User: The target is an RNA helicase from Agaricomycetidae, possibly just one domain: MPKIVWTEDNIRELVSKHFGKRACWFQIRVALALHAGNDVVGKAPTGMGKTLSFFIALLMALAENPESNARIIIVTPLNLLGKQNVEMLEAADLKAMAISAENDDDSTFEGILADRVIVVNPEILMDSNGRFTKLWKKAEFTRSILHFVLDEAHL

The starting minibinder is: MKKLFKAFPYAVRVNNLKEVKKELKELGVENLKVFDTPDGKGSSSEVVIKVIKFLKKMEKELEEEEKQ

Structure prediction before any mutation:
């Protein structure tokens, strides 16, 4: 099995290839830490897009194993899937879905295993009798989670 | 047995970083990397801790079910 030795240069090349963007130092440091299996806590410098850093570790995992079913879960009370983020993810062939109270229904959850990026409200994630909690019991879902992102939360 | 969750996401408010690091350590978050920038933004520590506690509870329940 090939092992990729990740450097700033080849991470920037990966990001440029899939997103058409230049990764900044902060995004690369976060991605490397996540890829190494670390839990990461911090805040982004002003003017540095933190959204891209969530996806770089996913791209790294897919570059190492293209047949992986790896996915990430972004927990936020806000919708992070704005037009620019959707366009970026689609260009990299990363299917994404945002779940909020407006679409928390059977139809939305029927197709959730096809998504690589799932954005969900904390309330929906933590509802002990909710649809997301039932999803945890499916090994094909839970074992595929590469990491969680907790961003822009407010109570 | 491999952990259900490999890594926690990035997000913490700077003005509470010391307290969040303490609470995460008490929750068993072991391989923590902290990025503290002077002008950055982050999530409320209260929400982060709630979600992490929930995720840790779910991980424990799933691990116990697999042992049976």
């Amino acid at each position: 099995m090939p092992k990729i030795v990740w450097t700033e240069d080849n991470i920037r090349e990966l990001v440029s290839k899939h997103f058409g963007k230049r990764a900044c130092w902060f995004q690369i440091r976060v991605a490397l830490a996540l890829h190494a299996g670390n839990d990461v806590v911090g805040k982004a410098p002003t003017g540095m897009g933190k959204t891209l850093s969530f996806f770089i570790a996913l791209l790294m995992a897919l570059a190492e194993n293209p047949e992986s079913n790896a996915r990430i879960i972004i927990v936020t009370p806000l919708n992070l899937l704005g037009k620019q983020n959707v366009e970026m993810l689609e260009a990299a062939d990363l299917k994404a879905m945002a779940i909020s109270a407006e679409n928390d229904d059977d139809s939305t959850f029927e197709g959730i295993l096809a998504d690589r990026v799932i954005v969900v409200n904390p309330e929906i994630l933590m509802d002990s009798n909710g649809r997301f909690t039932k999803l945890w019991k499916k090994a094909e879902f839970t074992r595929s989670i590469l990491h969680f992102v907790l961003d822009e939360a407010h109570l | 047995m491999k952990k259900l969750f490999k890594a926690f996401p990035y997000a913490v408010r700077v003005n509470n970083l010391k307290e969040v690091k303490k609470e995460l350590k008490e929750l068993g978050v072991e391989n923590l990397k902290v990025f503290d920038t002077p002008d950055g933004k982050g999530s409320s520590s209260e929400v982060v801790i709630k979600v992490i506690k929930f995720l840790k509870k779910m991980e424990k329940e799933l691990e116990e079910e697999e042992k049976q």

Where do they meet?

Reply: The binder's two strands pair with the backbone of target residues Asp39 to Lys43. Its second helix lies against a hydrophobic surface that includes target Leu125, Met126, Trp136, Phe148 and Leu150. All structures and outcomes here are computed predictions, not laboratory measurements.

User: What does p.Leu32Pro do in the loop before the binder's second strand?

Reply: The modelled interface improves, making this the best design so far. Proline touches target Asp39 and Val41, as leucine does. Elsewhere, binder Lys41 and Ser43 gain hydrogen bonds to target Ala44 and Asp151, while binder Asn31 loses one to target Asp39. The benefit may therefore be indirect.

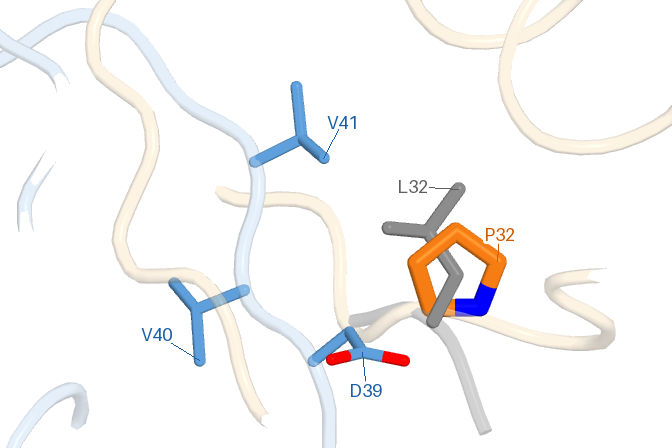
Close-up of p.Leu32Pro, with the old side chain gray, the new one orange, and target Asp39, Val40 and Val41 blue. The close-ups each come from a single predicted structure, whose polar contacts are dashed; the description keeps to bonds found in a majority of the models.

User: And p.Pro32Lys at the same position?

Reply: The prediction is about the same, so Pro32 stays. Lysine keeps the contact with target Asp39 but loses Val41. Since a flexible residue does comparably well, proline's rigidity alone is unlikely to explain its advantage over leucine.

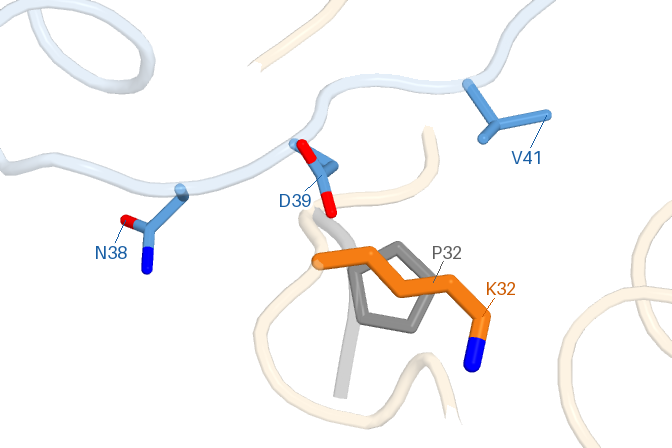
Mutation p.Pro32Lys beside target Asn38, Asp39 and Val41.

User: What about p.Glu66Gln in the second helix?

Reply: It is predicted to be harmless, but is not carried forward. A salt bridge to target Arg143 dwindles to a faint contact, suggesting that this charge pair contributes little.

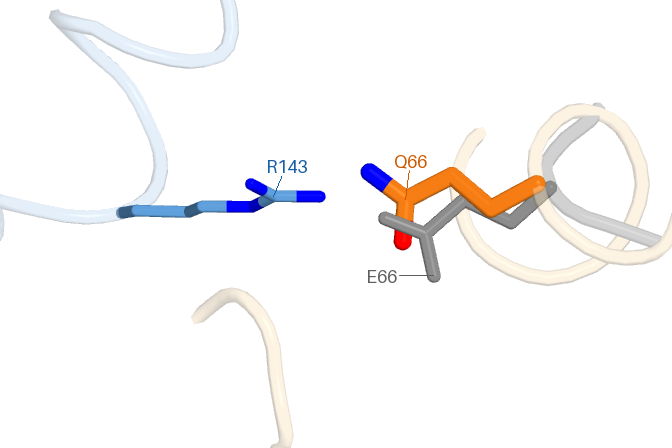
Mutation p.Glu66Gln with target Arg143.

User: How does p.Ala11Val fare in the first strand?

Reply: The modelled interface holds steady, and Ala11 remains. Alanine contacts target Leu34, Phe54 and Val149 and makes backbone hydrogen bonds with Phe148 and Leu150. The bulkier valine only grazes target Val40 and Leu150. The contacts do not explain why that loss costs so little.

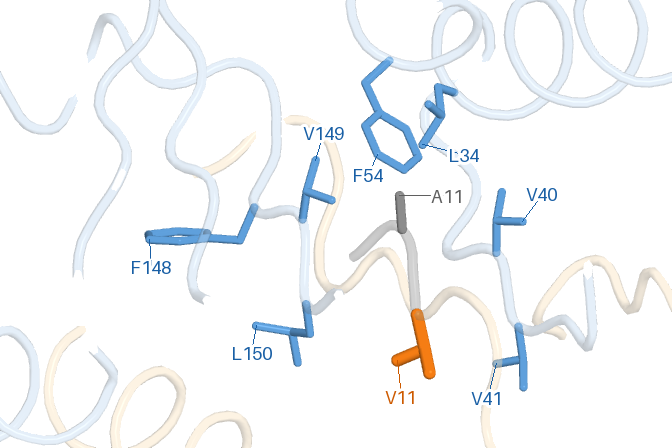
Mutation p.Ala11Val among target Leu34, Val40, Phe54, Phe148, Val149 and Leu150.

User: What happens with p.Phe35Asp in the second strand?

Reply: The modelled interface deteriorates, so Phe35 is kept. Its ring rests against target Phe26, Arg29, Val30, Ala33 and Val40, while its backbone pairs with Val41 and Lys43. A small, charged aspartate probably suits this largely hydrophobic patch poorly, though the design cannot be placed reliably enough to describe its contacts.

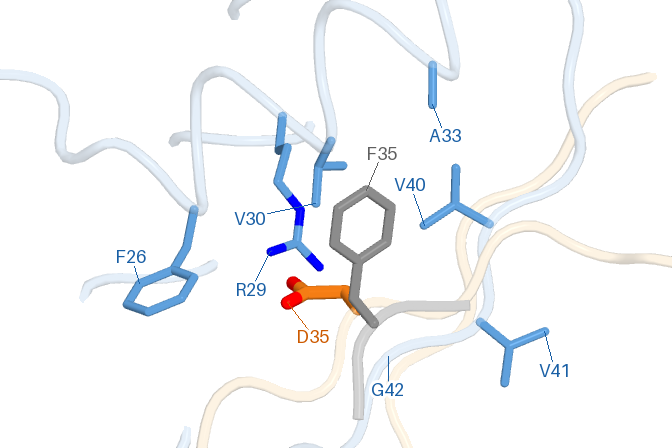
Mutation p.Phe35Asp with target Phe26, Arg29, Val30, Ala33 and Val40.

User: And p.Leu55Ile in the second helix?

Reply: This swap is predicted to be harmless, and leucine stays. Both side chains touch target Phe148, so the site seems to accept either branching pattern at this size.

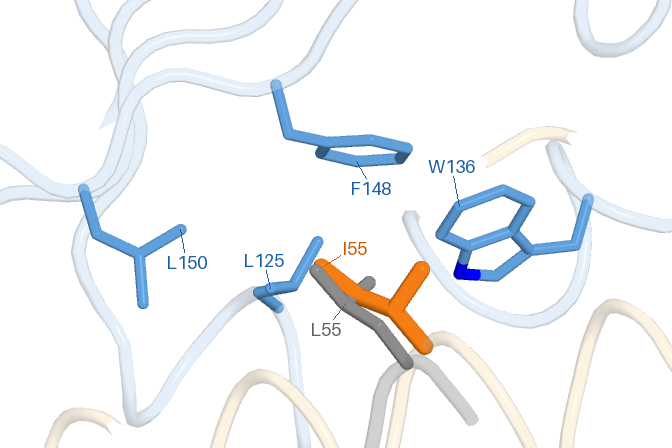
Mutation p.Leu55Ile near target Leu125, Trp136, Phe148 and Leu150.

User: What does p.Phe8Tyr do in the loop before the first strand?

Reply: It makes no appreciable difference to the prediction and is set aside. Phenylalanine only brushes target Asp39, whereas tyrosine hydrogen-bonds to the backbone of target Thr142 and contacts Ile145 and Leu146. Binder Ser43 loses its hydrogen bond to target Asp151, which may offset those gains.

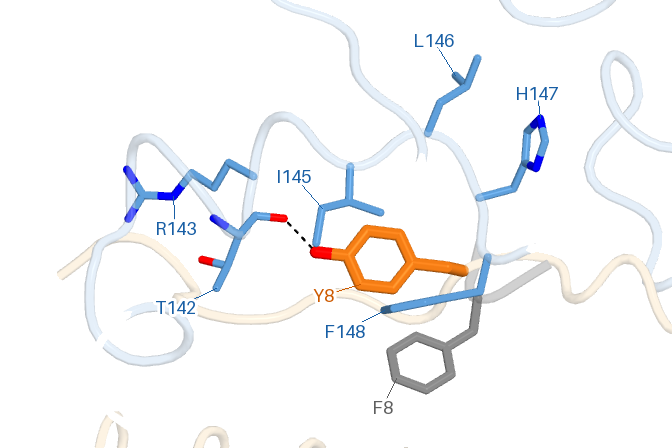
Mutation p.Phe8Tyr beside target Thr142, Ile145 and Leu146.

User: How about p.Thr37Asn in the loop after the second strand?

Reply: The modelled interface is about as good, so Thr37 remains. Both polar residues hydrogen-bond to the backbone of target Lys43 and touch Pro45, which may be enough here. Asparagine trades a contact with target Trp25 for one with Ala44.

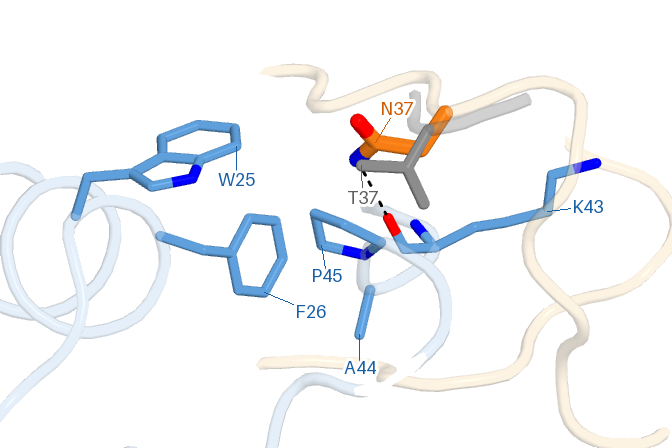
Mutation p.Thr37Asn with target Trp25, Lys43, Ala44 and Pro45.

User: What about p.Leu62Asp in the second helix?

Reply: It is predicted to be harmless, though not adopted. Leucine leans on target Trp136, while aspartate finds no lasting partner. Binder Phe54 picks up a contact with that tryptophan, perhaps compensating.

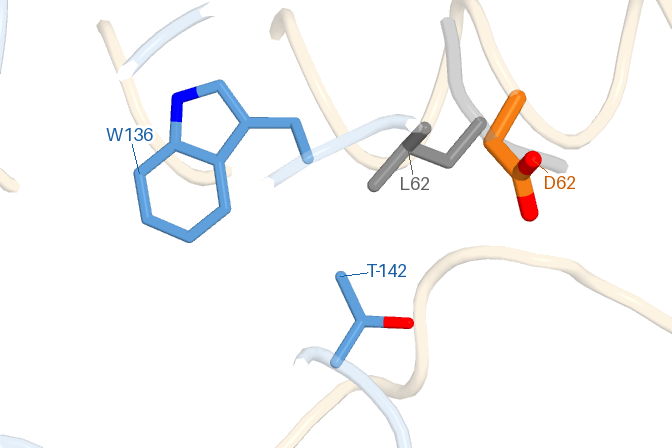
Mutation p.Leu62Asp near target Trp136 and Thr142.

User: And p.Val47Ser, earlier in that helix?

Reply: The prediction stays level, and valine is retained. Its contact with target Pro122 gives way to serine's light touch on target Glu152, so this hydrophobic contact appears dispensable.

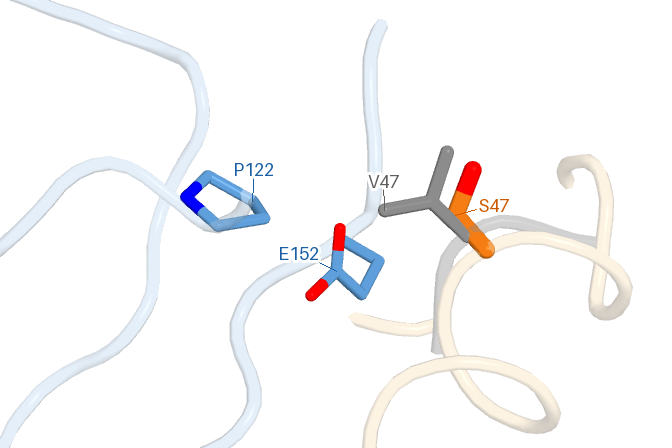
Mutation p.Val47Ser with target Pro122 and Glu152.

User: What does p.Leu4Glu do near the binder's N terminus?

Reply: The modelled interface neither improves nor deteriorates, so Leu4 stays. Leucine lies against target Arg143. Despite its complementary charge, glutamate makes no consistent target contact, possibly because this loop leaves it free to face water.

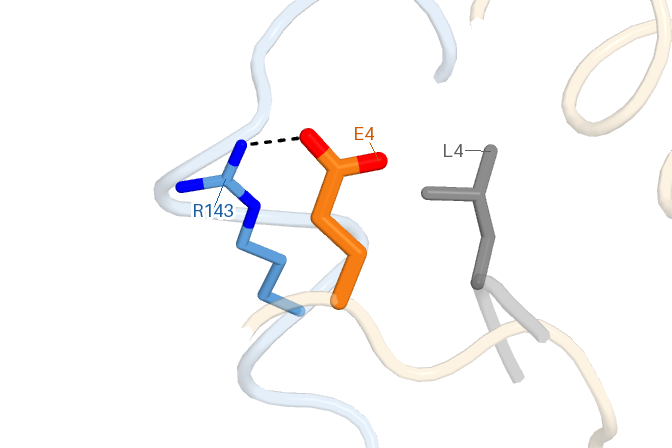
Mutation p.Leu4Glu with target Arg143, the old binder overlaid on the new pose.

User: How does p.Phe54His fare in the second helix?

Reply: Histidine is predicted to be harmless, but is not kept. It preserves phenylalanine's contacts with target Leu125 and Met126 and adds a hydrogen bond to the Leu125 backbone. That bond may merely repay the cost of taking a polar ring out of water.

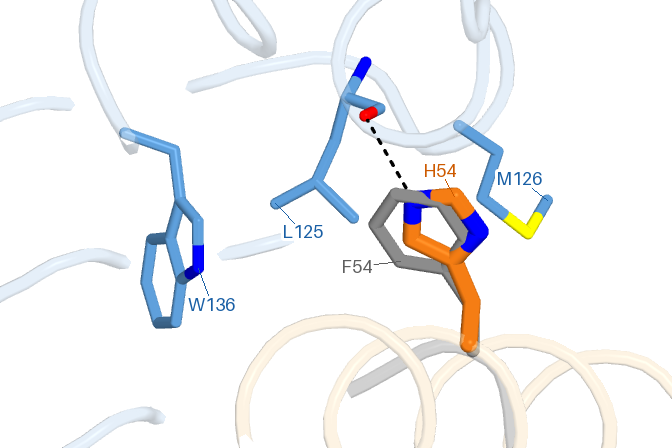
Mutation p.Phe54His beside target Leu125, Met126 and Trp136.

User: What happens with p.Arg13Phe in the first strand?

Reply: This mutation is predicted to be helpful, and joins Pro32 in the best design so far. Arginine forms a salt bridge with target Asp151 but sits close to the positive charge of target Lys50. Phenylalanine keeps the backbone bond to target Leu150 and reaches target Phe26, Val30, Val40 and Phe54. Hydrophobic packing and relief of repulsion probably outweigh the lost salt bridge.

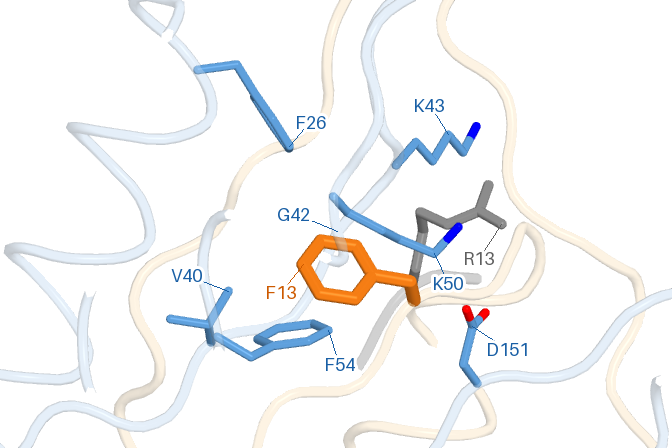
Mutation p.Arg13Phe among target Phe26, Val40, Lys50, Phe54 and Asp151.

User: And p.Gly42Asp in the loop before the second helix?

Reply: The modelled interface deteriorates sharply, so glycine stays. Aspartate forms a salt bridge with target Lys43, which glycine scarcely reaches. However, binder Asp36 loses its own bridge to that lysine, and binder Lys41 loses its backbone bond to target Ala44. The loop may need a conformation that glycine adopts more easily.

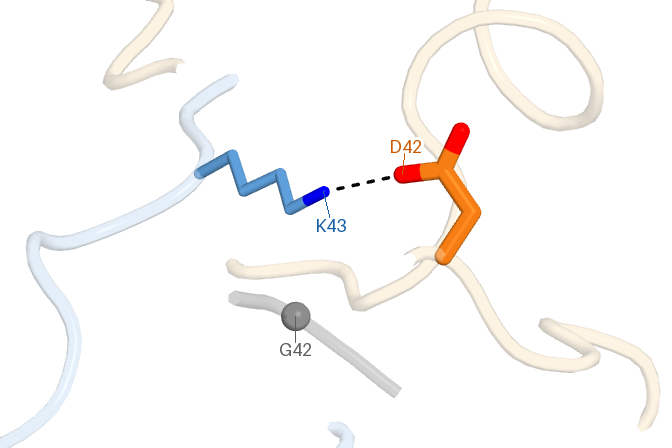
Mutation p.Gly42Asp with target Lys43, the old binder overlaid on the new pose.

User: What about p.Phe8Pro, back in the loop before the first strand?

Reply: The modelled interface improves, and Pro8 is carried forward with Phe13 and Pro32. In this background, Phe8 touches target Trp136, Ile145 and Phe148, and proline keeps the latter two. Nearby, the backbone of binder Lys3 gains a hydrogen bond to target Arg143, while binder Phe5 and Pro9 gain contacts with target Thr142 and Leu34. Proline may shape the loop in a way neither aromatic residue does.

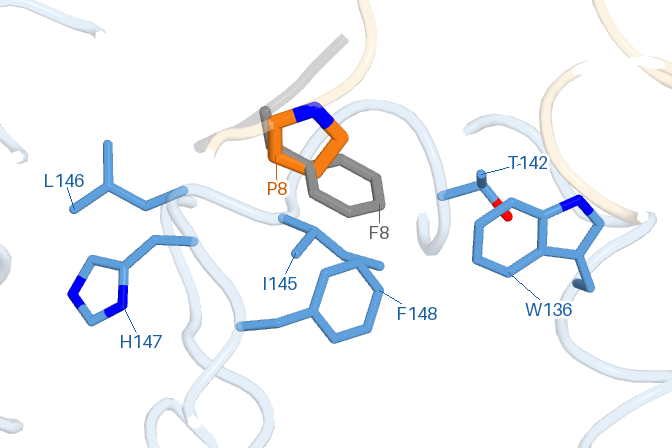
Mutation p.Phe8Pro beside target Trp136, Ile145 and Phe148.

User: How does p.Leu55Phe fare in the second helix?

Reply: It is predicted to be harmful, so Leu55 remains. Phenylalanine keeps leucine's current contacts with target Leu125 and Phe148 and adds Trp136. Yet binder Lys3 loses its bond to target Arg143, and binder Pro9 parts from target Leu34 and Asp39. Unlike isoleucine, the larger ring may displace the binder's N-terminal loop.

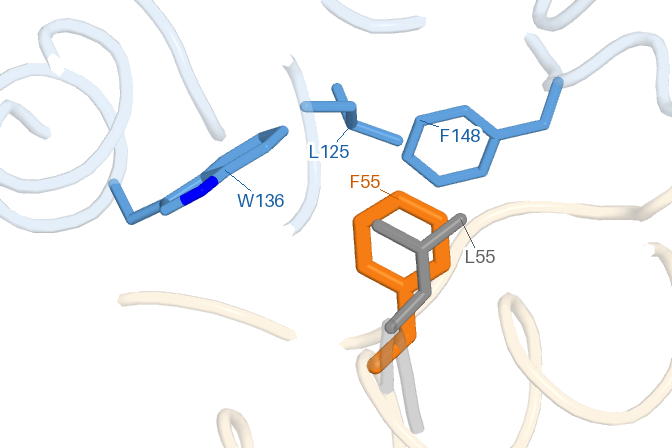
Mutation p.Leu55Phe with target Leu125, Trp136 and Phe148.

User: What does p.Phe35Trp do in the second strand?

Reply: The modelled interface deteriorates, and phenylalanine is retained. Tryptophan preserves the backbone pairing and the contacts with target Arg29 and Val40, but loses Phe26 and Val30. Taken with the aspartate result, this suggests that the patch selects for shape as well as hydrophobicity.

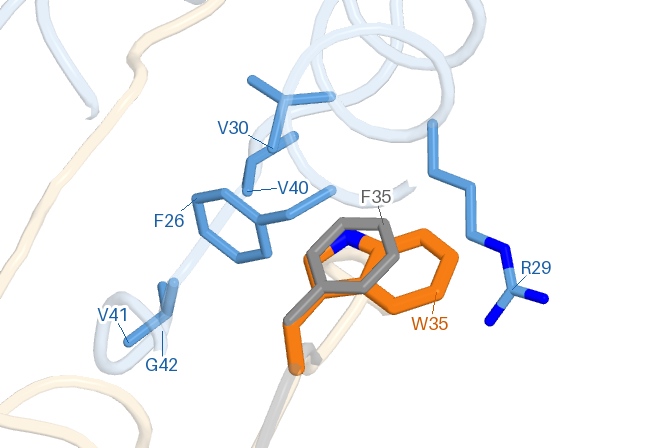
Mutation p.Phe35Trp among target Phe26, Arg29, Val30 and Val40.

User: Which design is best overall?

Reply: It is p.Phe8Pro/p.Arg13Phe/p.Leu32Pro, whose interface is confidently modelled and predicted to be far better than the starting one. Its sequence is: MKKLFKAPPYAVFVNNLKEVKKELKELGVENPKVFDTPDGKGSSSEVVIKVIKFLKKMEKELEEEEKQ

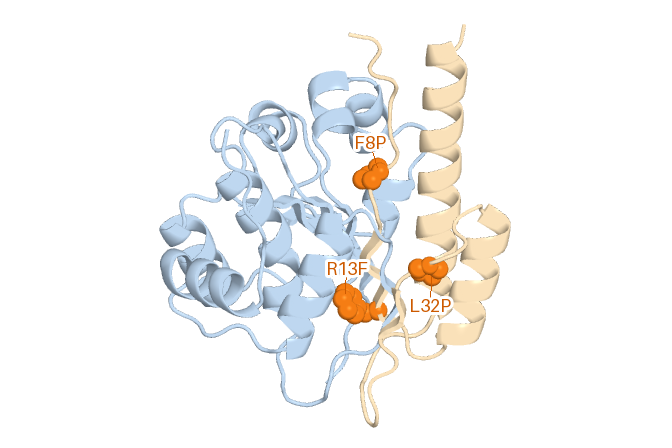
The whole complex, with the target pale blue, the binder pale orange and the side chains of p.Phe8Pro/p.Arg13Phe/p.Leu32Pro as orange spheres.

User: So what does this target want from a binder?

Reply: The predictions favor strand pairing backed by well-fitted hydrophobic side chains. Binder residues 9 to 14 make backbone bonds with target Val40 and Gly42 on one side and Phe148 and Leu150 on the other, while binder Lys33 and Phe35 pair with target Asp39, Val41 and Lys43.

Among the residues tried, phenylalanine is favored at binder positions 13 and 35, both against target Phe26, and a leucine-sized side chain at 55, against target Phe148. In the binder's loops, the predictions favor proline at 8, glycine at 42, and proline or lysine over leucine at 32. Binder positions 4, 11, 37, 47, 54, 62 and 66 each tolerate the one substitution tried.

They disfavor aspartate at binder positions 35 and 42, larger rings at 35 and 55, and arginine at 13 beside target Lys50. A new salt bridge or packing contact is best judged together with what the rest of the modelled interface gives up.